Designing an antibody Fv against a DUF6573 family protein

The target is a DUF6573 family protein from Paenibacillus alvei: MSNNKLEEIYGKVIHSYSRAESIADGSLIDVSEMAREAGFKLPVAMTRAVWGEYIVPSDEDMKLGQSVEGRLWDTLSVMFASARCCSRSEMSFSVVFVIDGNSPLKKLKAIIGPGDKFEPVLTVMMPEEE

The starting Fv, numbered sequentially along each chain, is: VH: EVQLQQSGPELVKPGASVKMSCKASGYTFTKSEMHWVKQKPGQGLEWIGYIDIESGIKKYNEKFKGKATLTSDKSSSTAYMELSSLTSEDSAVYYCARLRAGGYWGQGTLVTVSA VL: DIVMTQSPATLSVTPGDRVSLSCRASQSIELILHWYRQKSHESPRLLIKYASELESGIPSRFSGSGSGSDFTLSINSVEPEDVGVYYCQNGYPSYLTFGSGTKLEIK

The two are predicted to dock like this:
Amino acid sequence: MSNNKLEEIYGKVIHSYSRAESIADGSLIDVSEMAREAGFKLPVAMTRAVWGEYIVPSDEDMKLGQSVEGRLWDTLSVMFASARCCSRSEMSFSVVFVIDGNSPLKKLKAIIGPGDKFEPVLTVMMPEEE
Amino acid sequence: EVQLQQSGPELVKPGASVKMSCKASGYTFTKSEMHWVKQKPGQGLEWIGYIDIESGIKKYNEKFKGKATLTSDKSSSTAYMELSSLTSEDSAVYYCARLRAGGYWGQGTLVTVSA
Amino acid sequence: DIVMTQSPATLSVTPGDRVSLSCRASQSIELILHWYRQKSHESPRLLIKYASELESGIPSRFSGSGSGSDFTLSINSVEPEDVGVYYCQNGYPSYLTFGSGTKLEIK
Repeated sequence: MSNNKLEEIYGKVIHSYSRAESIADGSLIDVSEMAREAGFKLPVAMTRAVWGEYIVPSDEDMKLGQSVEGRLWDTLSVMFASARCCSRSEMSFSVVFVIDGNSPLKKLKAIIGPGDKFEPVLTVMMPEEE
Repeated sequence: EVQLQQSGPELVKPGASVKMSCKASGYTFTKSEMHWVKQKPGQGLEWIGYIDIESGIKKYNEKFKGKATLTSDKSSSTAYMELSSLTSEDSAVYYCARLRAGGYWGQGTLVTVSA
Repeated sequence: DIVMTQSPATLSVTPGDRVSLSCRASQSIELILHWYRQKSHESPRLLIKYASELESGIPSRFSGSGSGSDFTLSINSVEPEDVGVYYCQNGYPSYLTFGSGTKLEIK
């Protein structure tokens, strides 16, 4: 009730959907623990699209030795190494994934923006995502 | 600090099996994979395979399928490798290694296969 | 799988020399290339991670460069304790491979 009234008064300027809510509903997957091991000093999450497309292997790829932990580490370590060569708040990077028995190179995007408490946070996403 | 403590040297007869251990400390054992590497005397490093501790997913170098078997025990933070049907070609030092972030290695387990 | 090719196989040098060791990957691995040194009767030890990041405790005379598929390890003034075999390693866990090694010797 009161949230709807605030949106009417201020229009759509007030953000009603937090990063914490996005993690709770699975729109973002929090990967900060492994990211700290890879060297990141800020919270890291990735979109559901990246998680589903690249991080979670198919059953066939699991039989070829692919795991969530391994693919996540590959992604975070490449991102960390790439970030050392780029100081911008948005960057592209490419990761080799083993998919369907092949080793394609896939492009991803990373953006640093404000978190729920205005702290810097990093989000990994598909190149076409916003 | 990350430490990988391997079991001691093994002297075994051809045709036998041997199981060696690698006890991990200084990190969350289930949050990483364990790699195994073979090195014959005077030769280079040869990757055997890995086990992802959390999922139990394994990958072997094709050369070692049927030769090596990788397992782990999460409660003791210990990874194991068993080598079967030993021949003189299996005489080597075997390392376990945590190669995430460029790696920590055990001290190696010497296996000597002698008639 | 990604094949790692190292050259030269052996490098004989005089203390104080600047040396360069080459490593080539069969496809791009971006910056996910690590360098190890193995001294006689020891396990390998990490020197450089992510192509160019010097590991803690490694002397500054060591450096790494390259990206994509061509990588170089440099020692700007070789010391006698640098004797050993140097391996490059593809750092992707799912299909780890090592180069064949470069043996560094003192004349």

All structures and binding outcomes here are predictions, untested by experiment.

Is the light-chain p.Pro93Ile mutant predicted to bind more tightly than the starting design? Yes, far more tightly, and it becomes the reference. Proline in this CDR-L3 position only grazes target Asp74. Isoleucine lies against target Trp73 and hydrogen-bonds to Asp74 through its backbone, while light-chain Ser94 gains a backbone hydrogen bond to target Gln66. The swap supplies a larger hydrophobic group and the backbone NH that proline lacks, and both probably help.

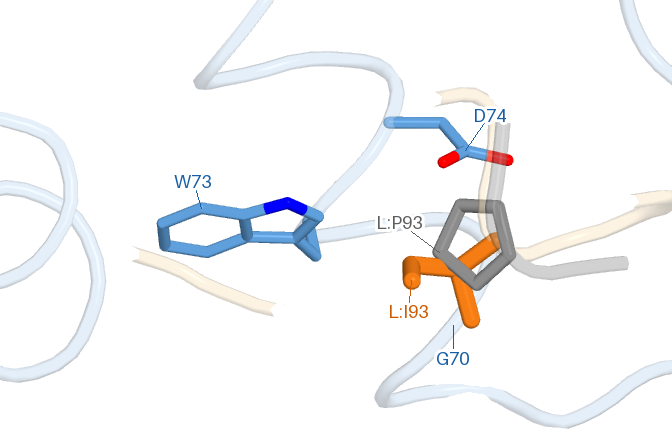
Light-chain p.Pro93Ile beside target Gly70, Trp73 and Asp74, with the old side chain gray, the new one orange and target residues blue. Only one of the repeated predictions is pictured each time, with dashes for its possible hydrogen bonds; some don't hold up in repeat predictions, and the text doesn't count them.

Does light-chain p.Leu31Glu + p.Ile93Thr + p.Ser94Asn make the binder less sticky in the model? Yes, much less. The mutant cannot be placed reliably on the target, so its contacts are unknown. In the reference, Leu31 and Ile93 cover target Ala81 and Trp73, and Ser94 hydrogen-bonds to target Gln66 and Asp74. Polar replacements may suit the first two sites poorly.

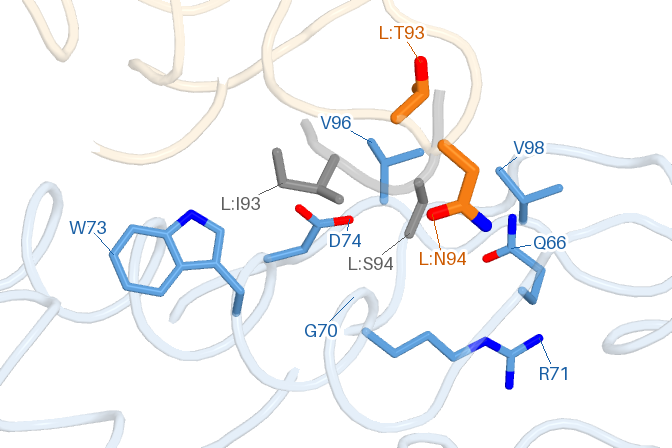
Light-chain p.Ser94Asn and p.Ile93Thr, laid onto the reference pose near target Gln66, Trp73 and Asp74.

Is heavy-chain p.Arg100Ser tolerated without loss of predicted affinity? No, the loss is large. This CDR-H3 arginine forms a salt bridge with target Glu37 and rests on target Trp73. Serine keeps only the Trp73 contact, and heavy-chain Ala101 also loses Glu37. This acidic patch apparently needs a long, positive side chain.

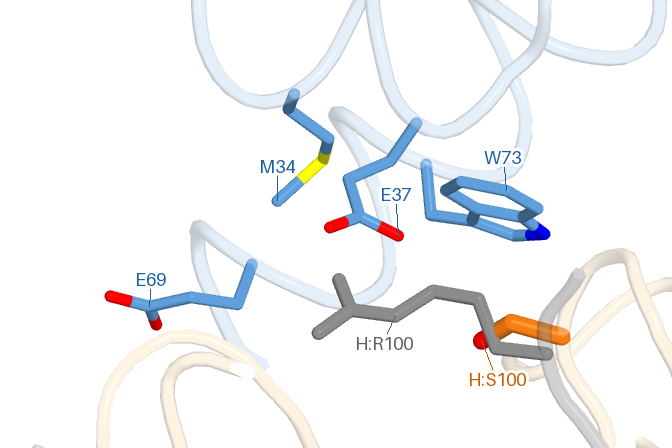
Heavy-chain p.Arg100Ser with target Met34, Glu37, Glu69 and Trp73.

True or false: heavy-chain p.Tyr50Phe + light-chain p.Glu30Asn + p.Tyr50Trp leaves predicted binding about equal to the reference? False; the mutant binds worse. Heavy-chain Phe50 lacks the hydroxyl that bonded to the backbone of target Gly65, a plausible cost. Light-chain Trp50 trades target Ser77 for Phe80, and Asn30 gains contact with target Val78 and the backbone of target Ser94. The individual effects cannot be separated.

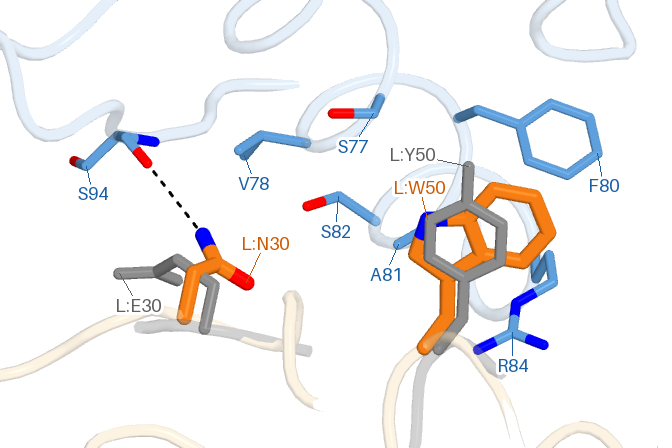
Light-chain p.Tyr50Trp and p.Glu30Asn near target Ser77, Val78, Phe80 and Ser94.

What happens to computed affinity with heavy-chain p.Arg100Gln + light-chain p.Leu31Ala? It falls sharply. Glutamine still reaches target Trp73 but has no charge to pair with Glu37, and alanine only brushes the target Ala81 that leucine covered. The missing salt bridge is the likeliest cause, though the smaller light-chain residue may contribute.

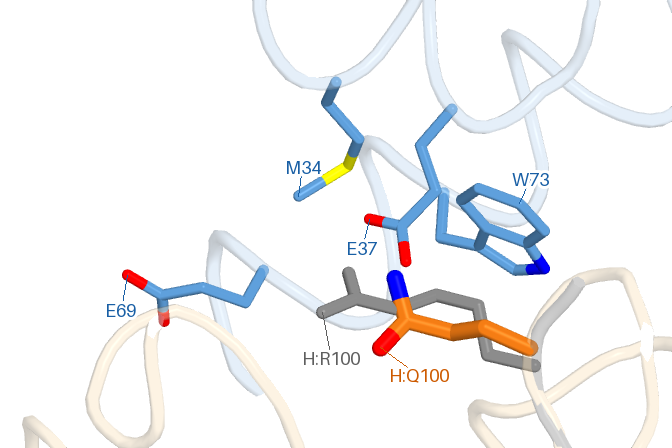
Heavy-chain p.Arg100Gln with target Met34, Glu37, Glu69 and Trp73.

Is the heavy-chain p.Lys58Ser mutant expected to bind more tightly than the reference? No, binding is weaker. Either residue makes only glancing contact with target Gly65, so direct contacts do not explain this. Heavy-chain Ile57 and light-chain Ser94 each lose an interaction with target Gln66, suggesting an indirect effect.

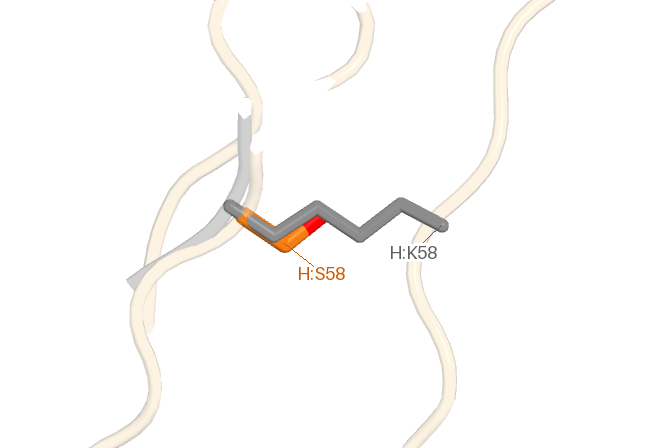
Heavy-chain p.Lys58Ser, with no target residue close enough to be drawn.

With heavy-chain p.Arg100Ser + light-chain p.Ser52Asp, is the binder predicted to become less sticky? Yes, far less. Asp52 turns a faint contact with target Arg84 into a salt bridge, but Ser100 again gives up the one with target Glu37. The new charge pair at CDR-L2 does not rescue the loss at CDR-H3.

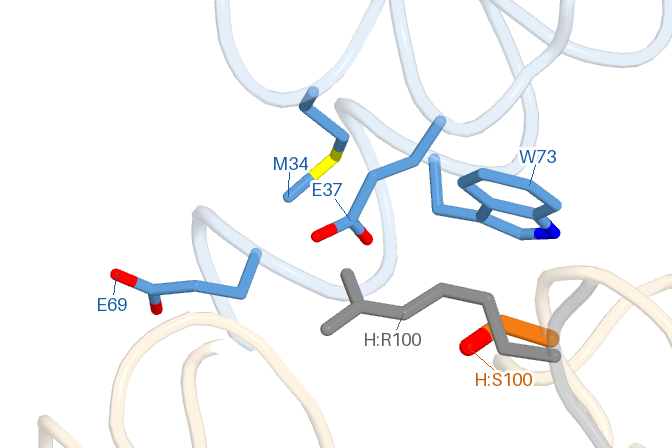
Heavy-chain p.Arg100Ser near target Met34, Glu37, Glu69 and Trp73.

Does modelled affinity survive heavy-chain p.Glu33Asp + p.Ile57Val + p.Arg100Tyr? No, it drops steeply. Tyr100 meets target Trp73 and hydrogen-bonds to the backbone of target Glu69, but cannot replace the salt bridge to Glu37. The shorter Val57 loses target Gln66 and Ser67, and Asp33 only skims the surface. The result again points to the arginine's charge, without isolating it.

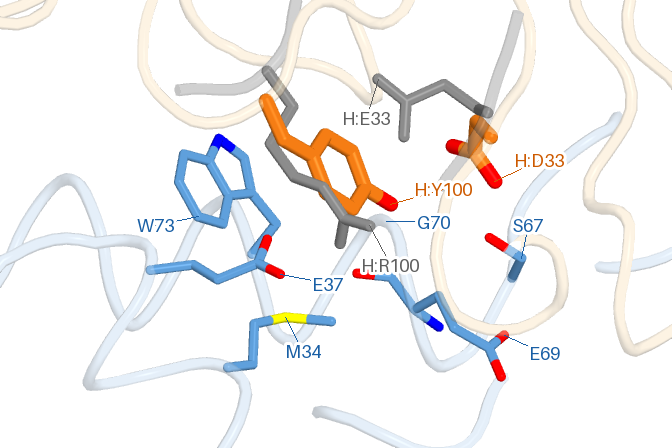
Heavy-chain p.Arg100Tyr and p.Glu33Asp near target Glu37, Ser67, Glu69 and Trp73.

True or false: the heavy-chain p.Thr28Asn mutant and the reference are predicted to bind about equally? True. Neither residue at this CDR-H1 position makes lasting contact with the target, which probably explains the tolerance. The mutation is not kept.

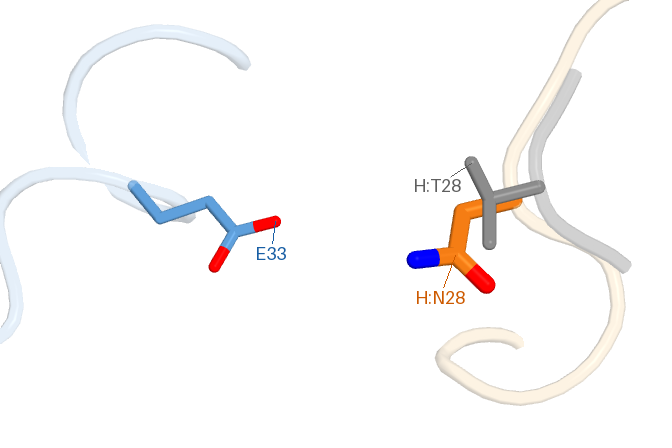
Heavy-chain p.Thr28Asn near target Glu33.

How does predicted affinity respond to heavy-chain p.Glu33Ile + p.Ala101Gly + light-chain p.Leu96Val? It rises, and this mutant becomes the reference. Ile33 sits against target Glu69, where the old glutamate had no stable contact, and removing a negative charge there may help. Gly101 gives up alanine's packing against target Glu37 and Trp73, while Val96, like the leucine before it, has no steady partner. Light-chain Ile93 and Ser94 now also engage target Gly70. No single mutation can take the credit.

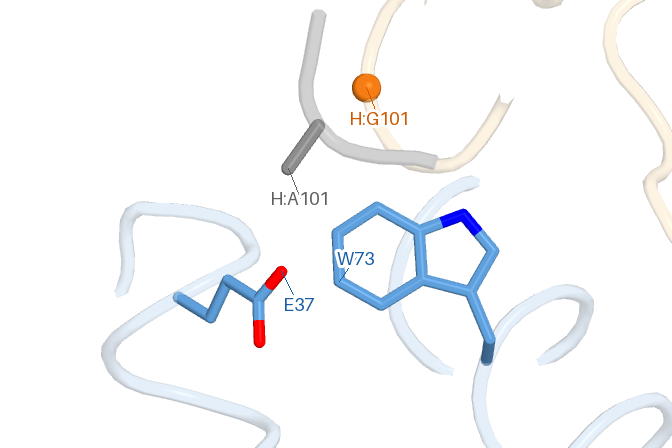
Heavy-chain p.Ala101Gly beside target Glu37 and Trp73.

Does heavy-chain p.Ile57Val + light-chain p.Leu31Ile + p.Ile93Ser tighten modelled binding? No, it is far weaker. Val57 loses target Gln66, while Ile31 keeps target Ala81. Ser93 adds hydrogen bonds to target Gly70 and Asp74 but abandons Trp73. It retains the backbone bond to Asp74, hinting that isoleucine's hydrophobic bulk matters too, although Val57 may share the blame.

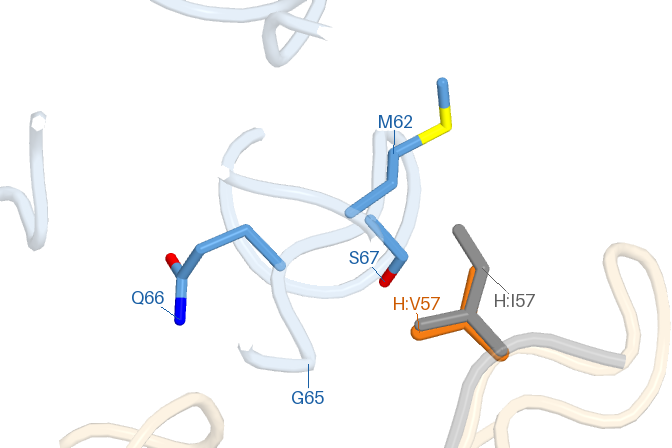
Heavy-chain p.Ile57Val with target Met62, Gly65, Gln66 and Ser67.

Does heavy-chain p.Glu54Lys make the binder less sticky in the prediction? No, it is about equally sticky, and the reference stands. Glu54 has no steady contact, and lysine only approaches target Glu69 without forming a salt bridge. An opposite charge merely nearby seems to add little.

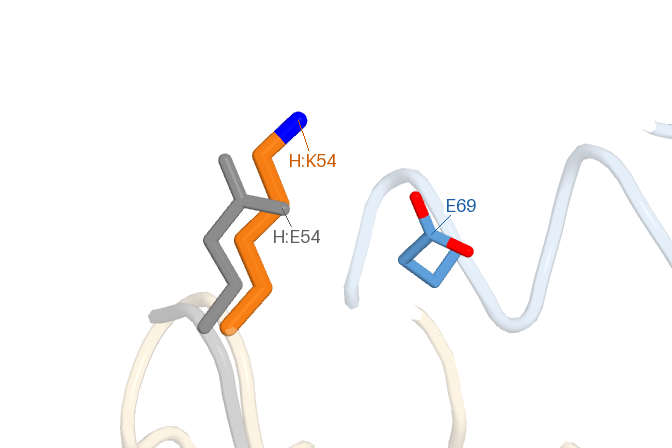
Heavy-chain p.Glu54Lys near target Glu69.

Is light-chain p.Tyr92Met + p.Ser94Phe tolerated without loss of computed affinity? No, affinity is lost. Met92 keeps target Asp74 and Val78 but loses both the packing against target Val96 and the hydrogen bond to its backbone. Phe94 exchanges serine's hydrogen bonds for packing against target Gln66, Gly70 and Arg71. Either change could be responsible.

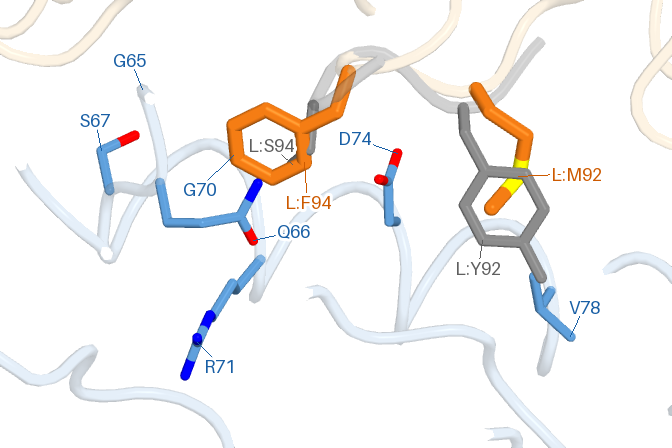
Light-chain p.Ser94Phe and p.Tyr92Met near target Gln66, Arg71, Asp74 and Val78.

True or false: light-chain p.Ser28Gly + p.Tyr50Phe + p.Tyr92Phe leaves expected binding about equal? False; the mutant binds worse. Position 28 remains marginal, and Phe50 keeps its contacts and adds target Phe80. Phe92, like methionine before it, loses target Val96, which suggests that the tyrosine hydroxyl anchors CDR-L3 to that strand.

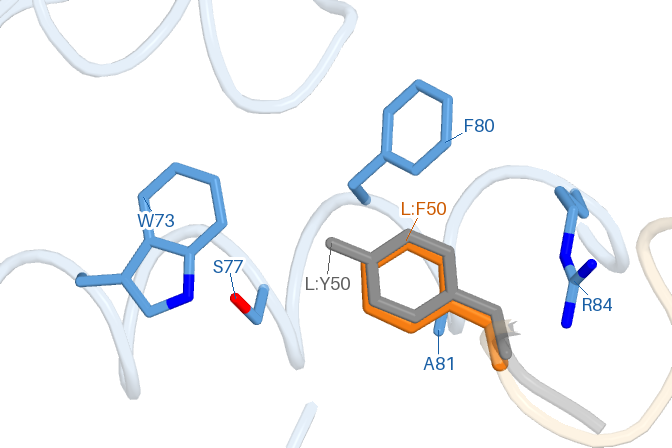
Light-chain p.Tyr50Phe with target Ser77, Phe80, Ala81 and Arg84.

What happens to predicted affinity with light-chain p.Ser28Leu + p.Glu30Gln + p.Ile93Trp? It falls a long way. Leu28 and Gln30 contribute little contact, much like the residues they replace. Trp93 keeps target Gly70 and Trp73 and extends to Glu69, but neighboring light-chain Ser94 loses hydrogen bonds to target Gly70 and Asp74. The large ring may push the loop out of position.

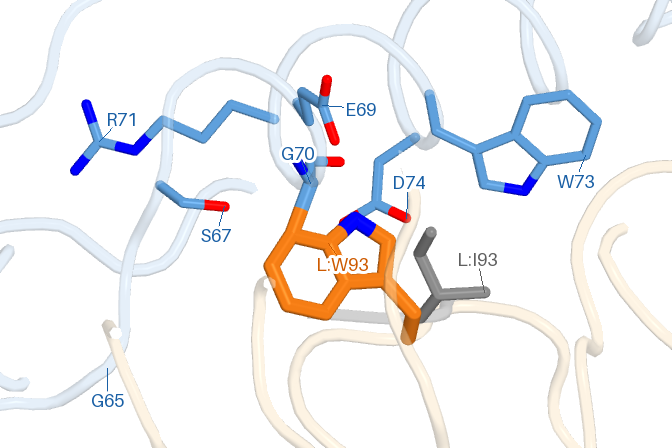
Light-chain p.Ile93Trp near target Glu69, Gly70, Trp73 and Asp74.

Is the light-chain p.Ile32Leu + p.Tyr95Leu mutant predicted to bind more tightly? Yes, and it becomes the reference. Leu32 keeps target Val78 and adds Ser77, while Leu95 reaches target Val98, where tyrosine had no steady contact. Heavy-chain Arg100 also picks up target Met34. Better nonpolar fit is a plausible reason, though the two leucines are not tested separately.

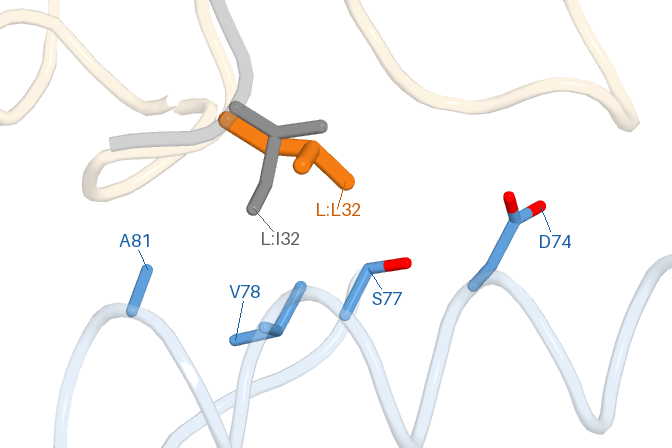
Light-chain p.Ile32Leu with target Asp74, Ser77, Val78 and Ala81.

With light-chain p.Ser94Leu, does the modelled binder become less sticky? No, it is about equally sticky, and the mutation is not kept. Leucine retains the backbone bond to target Asp74 and replaces serine's other hydrogen bonds with packing against target Gln66, Gly70 and Arg71. The trade appears even, so the serine hydroxyl seems dispensable.

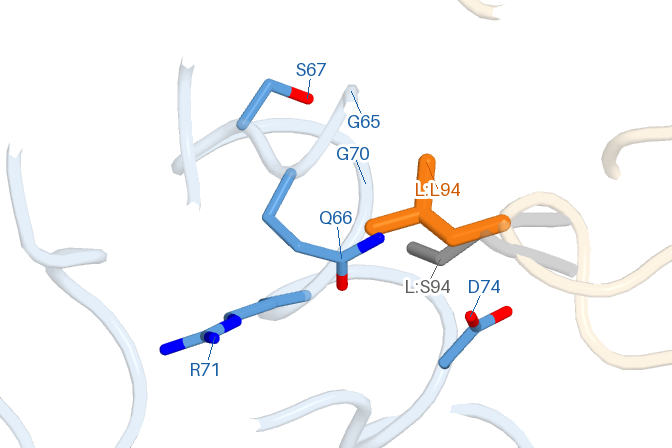
Light-chain p.Ser94Leu near target Gln66, Gly70, Arg71 and Asp74.

The best design carries heavy-chain p.Glu33Ile + p.Ala101Gly and light-chain p.Ile32Leu + p.Pro93Ile + p.Tyr95Leu + p.Leu96Val. It is predicted to bind far better than the start, with a confidently modelled interface: VH: EVQLQQSGPELVKPGASVKMSCKASGYTFTKSIMHWVKQKPGQGLEWIGYIDIESGIKKYNEKFKGKATLTSDKSSSTAYMELSSLTSEDSAVYYCARLRGGGYWGQGTLVTVSA VL: DIVMTQSPATLSVTPGDRVSLSCRASQSIELLLHWYRQKSHESPRLLIKYASELESGIPSRFSGSGSGSDFTLSINSVEPEDVGVYYCQNGYISLVTFGSGTKLEIK

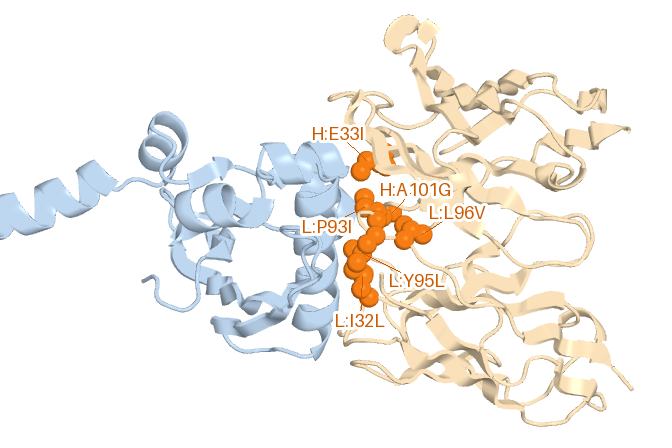
The final complex, with the target pale blue, the binder pale orange and side chains that differ from the start as orange spheres.

What does this target want from a binder? The predictions favor arginine at heavy-chain 100, pairing with target Glu37 and Glu69 while lying against Trp73. They favor isoleucine at light-chain 93, covering Trp73 with its backbone free to bond to target Asp74. Lysine at heavy-chain 58 is also preferred to serine, for unclear reasons.

Evidence from combined mutations supports tyrosines at light-chain 92 and heavy-chain 50, whose hydroxyls reach the backbones of target Val96 and Gly65. It also supports isoleucines at heavy-chain 33 and 57 and leucines at light-chain 31, 32 and 95. Heavy-chain 28 and 54 and light-chain 94 tolerate some change.

The predictions argue against neutral residues at heavy-chain 100 and proline at light-chain 93, and less directly against small polar or very bulky residues at the latter. They also warn against expecting a new hydrogen bond or salt bridge elsewhere to repay the loss of these central contacts.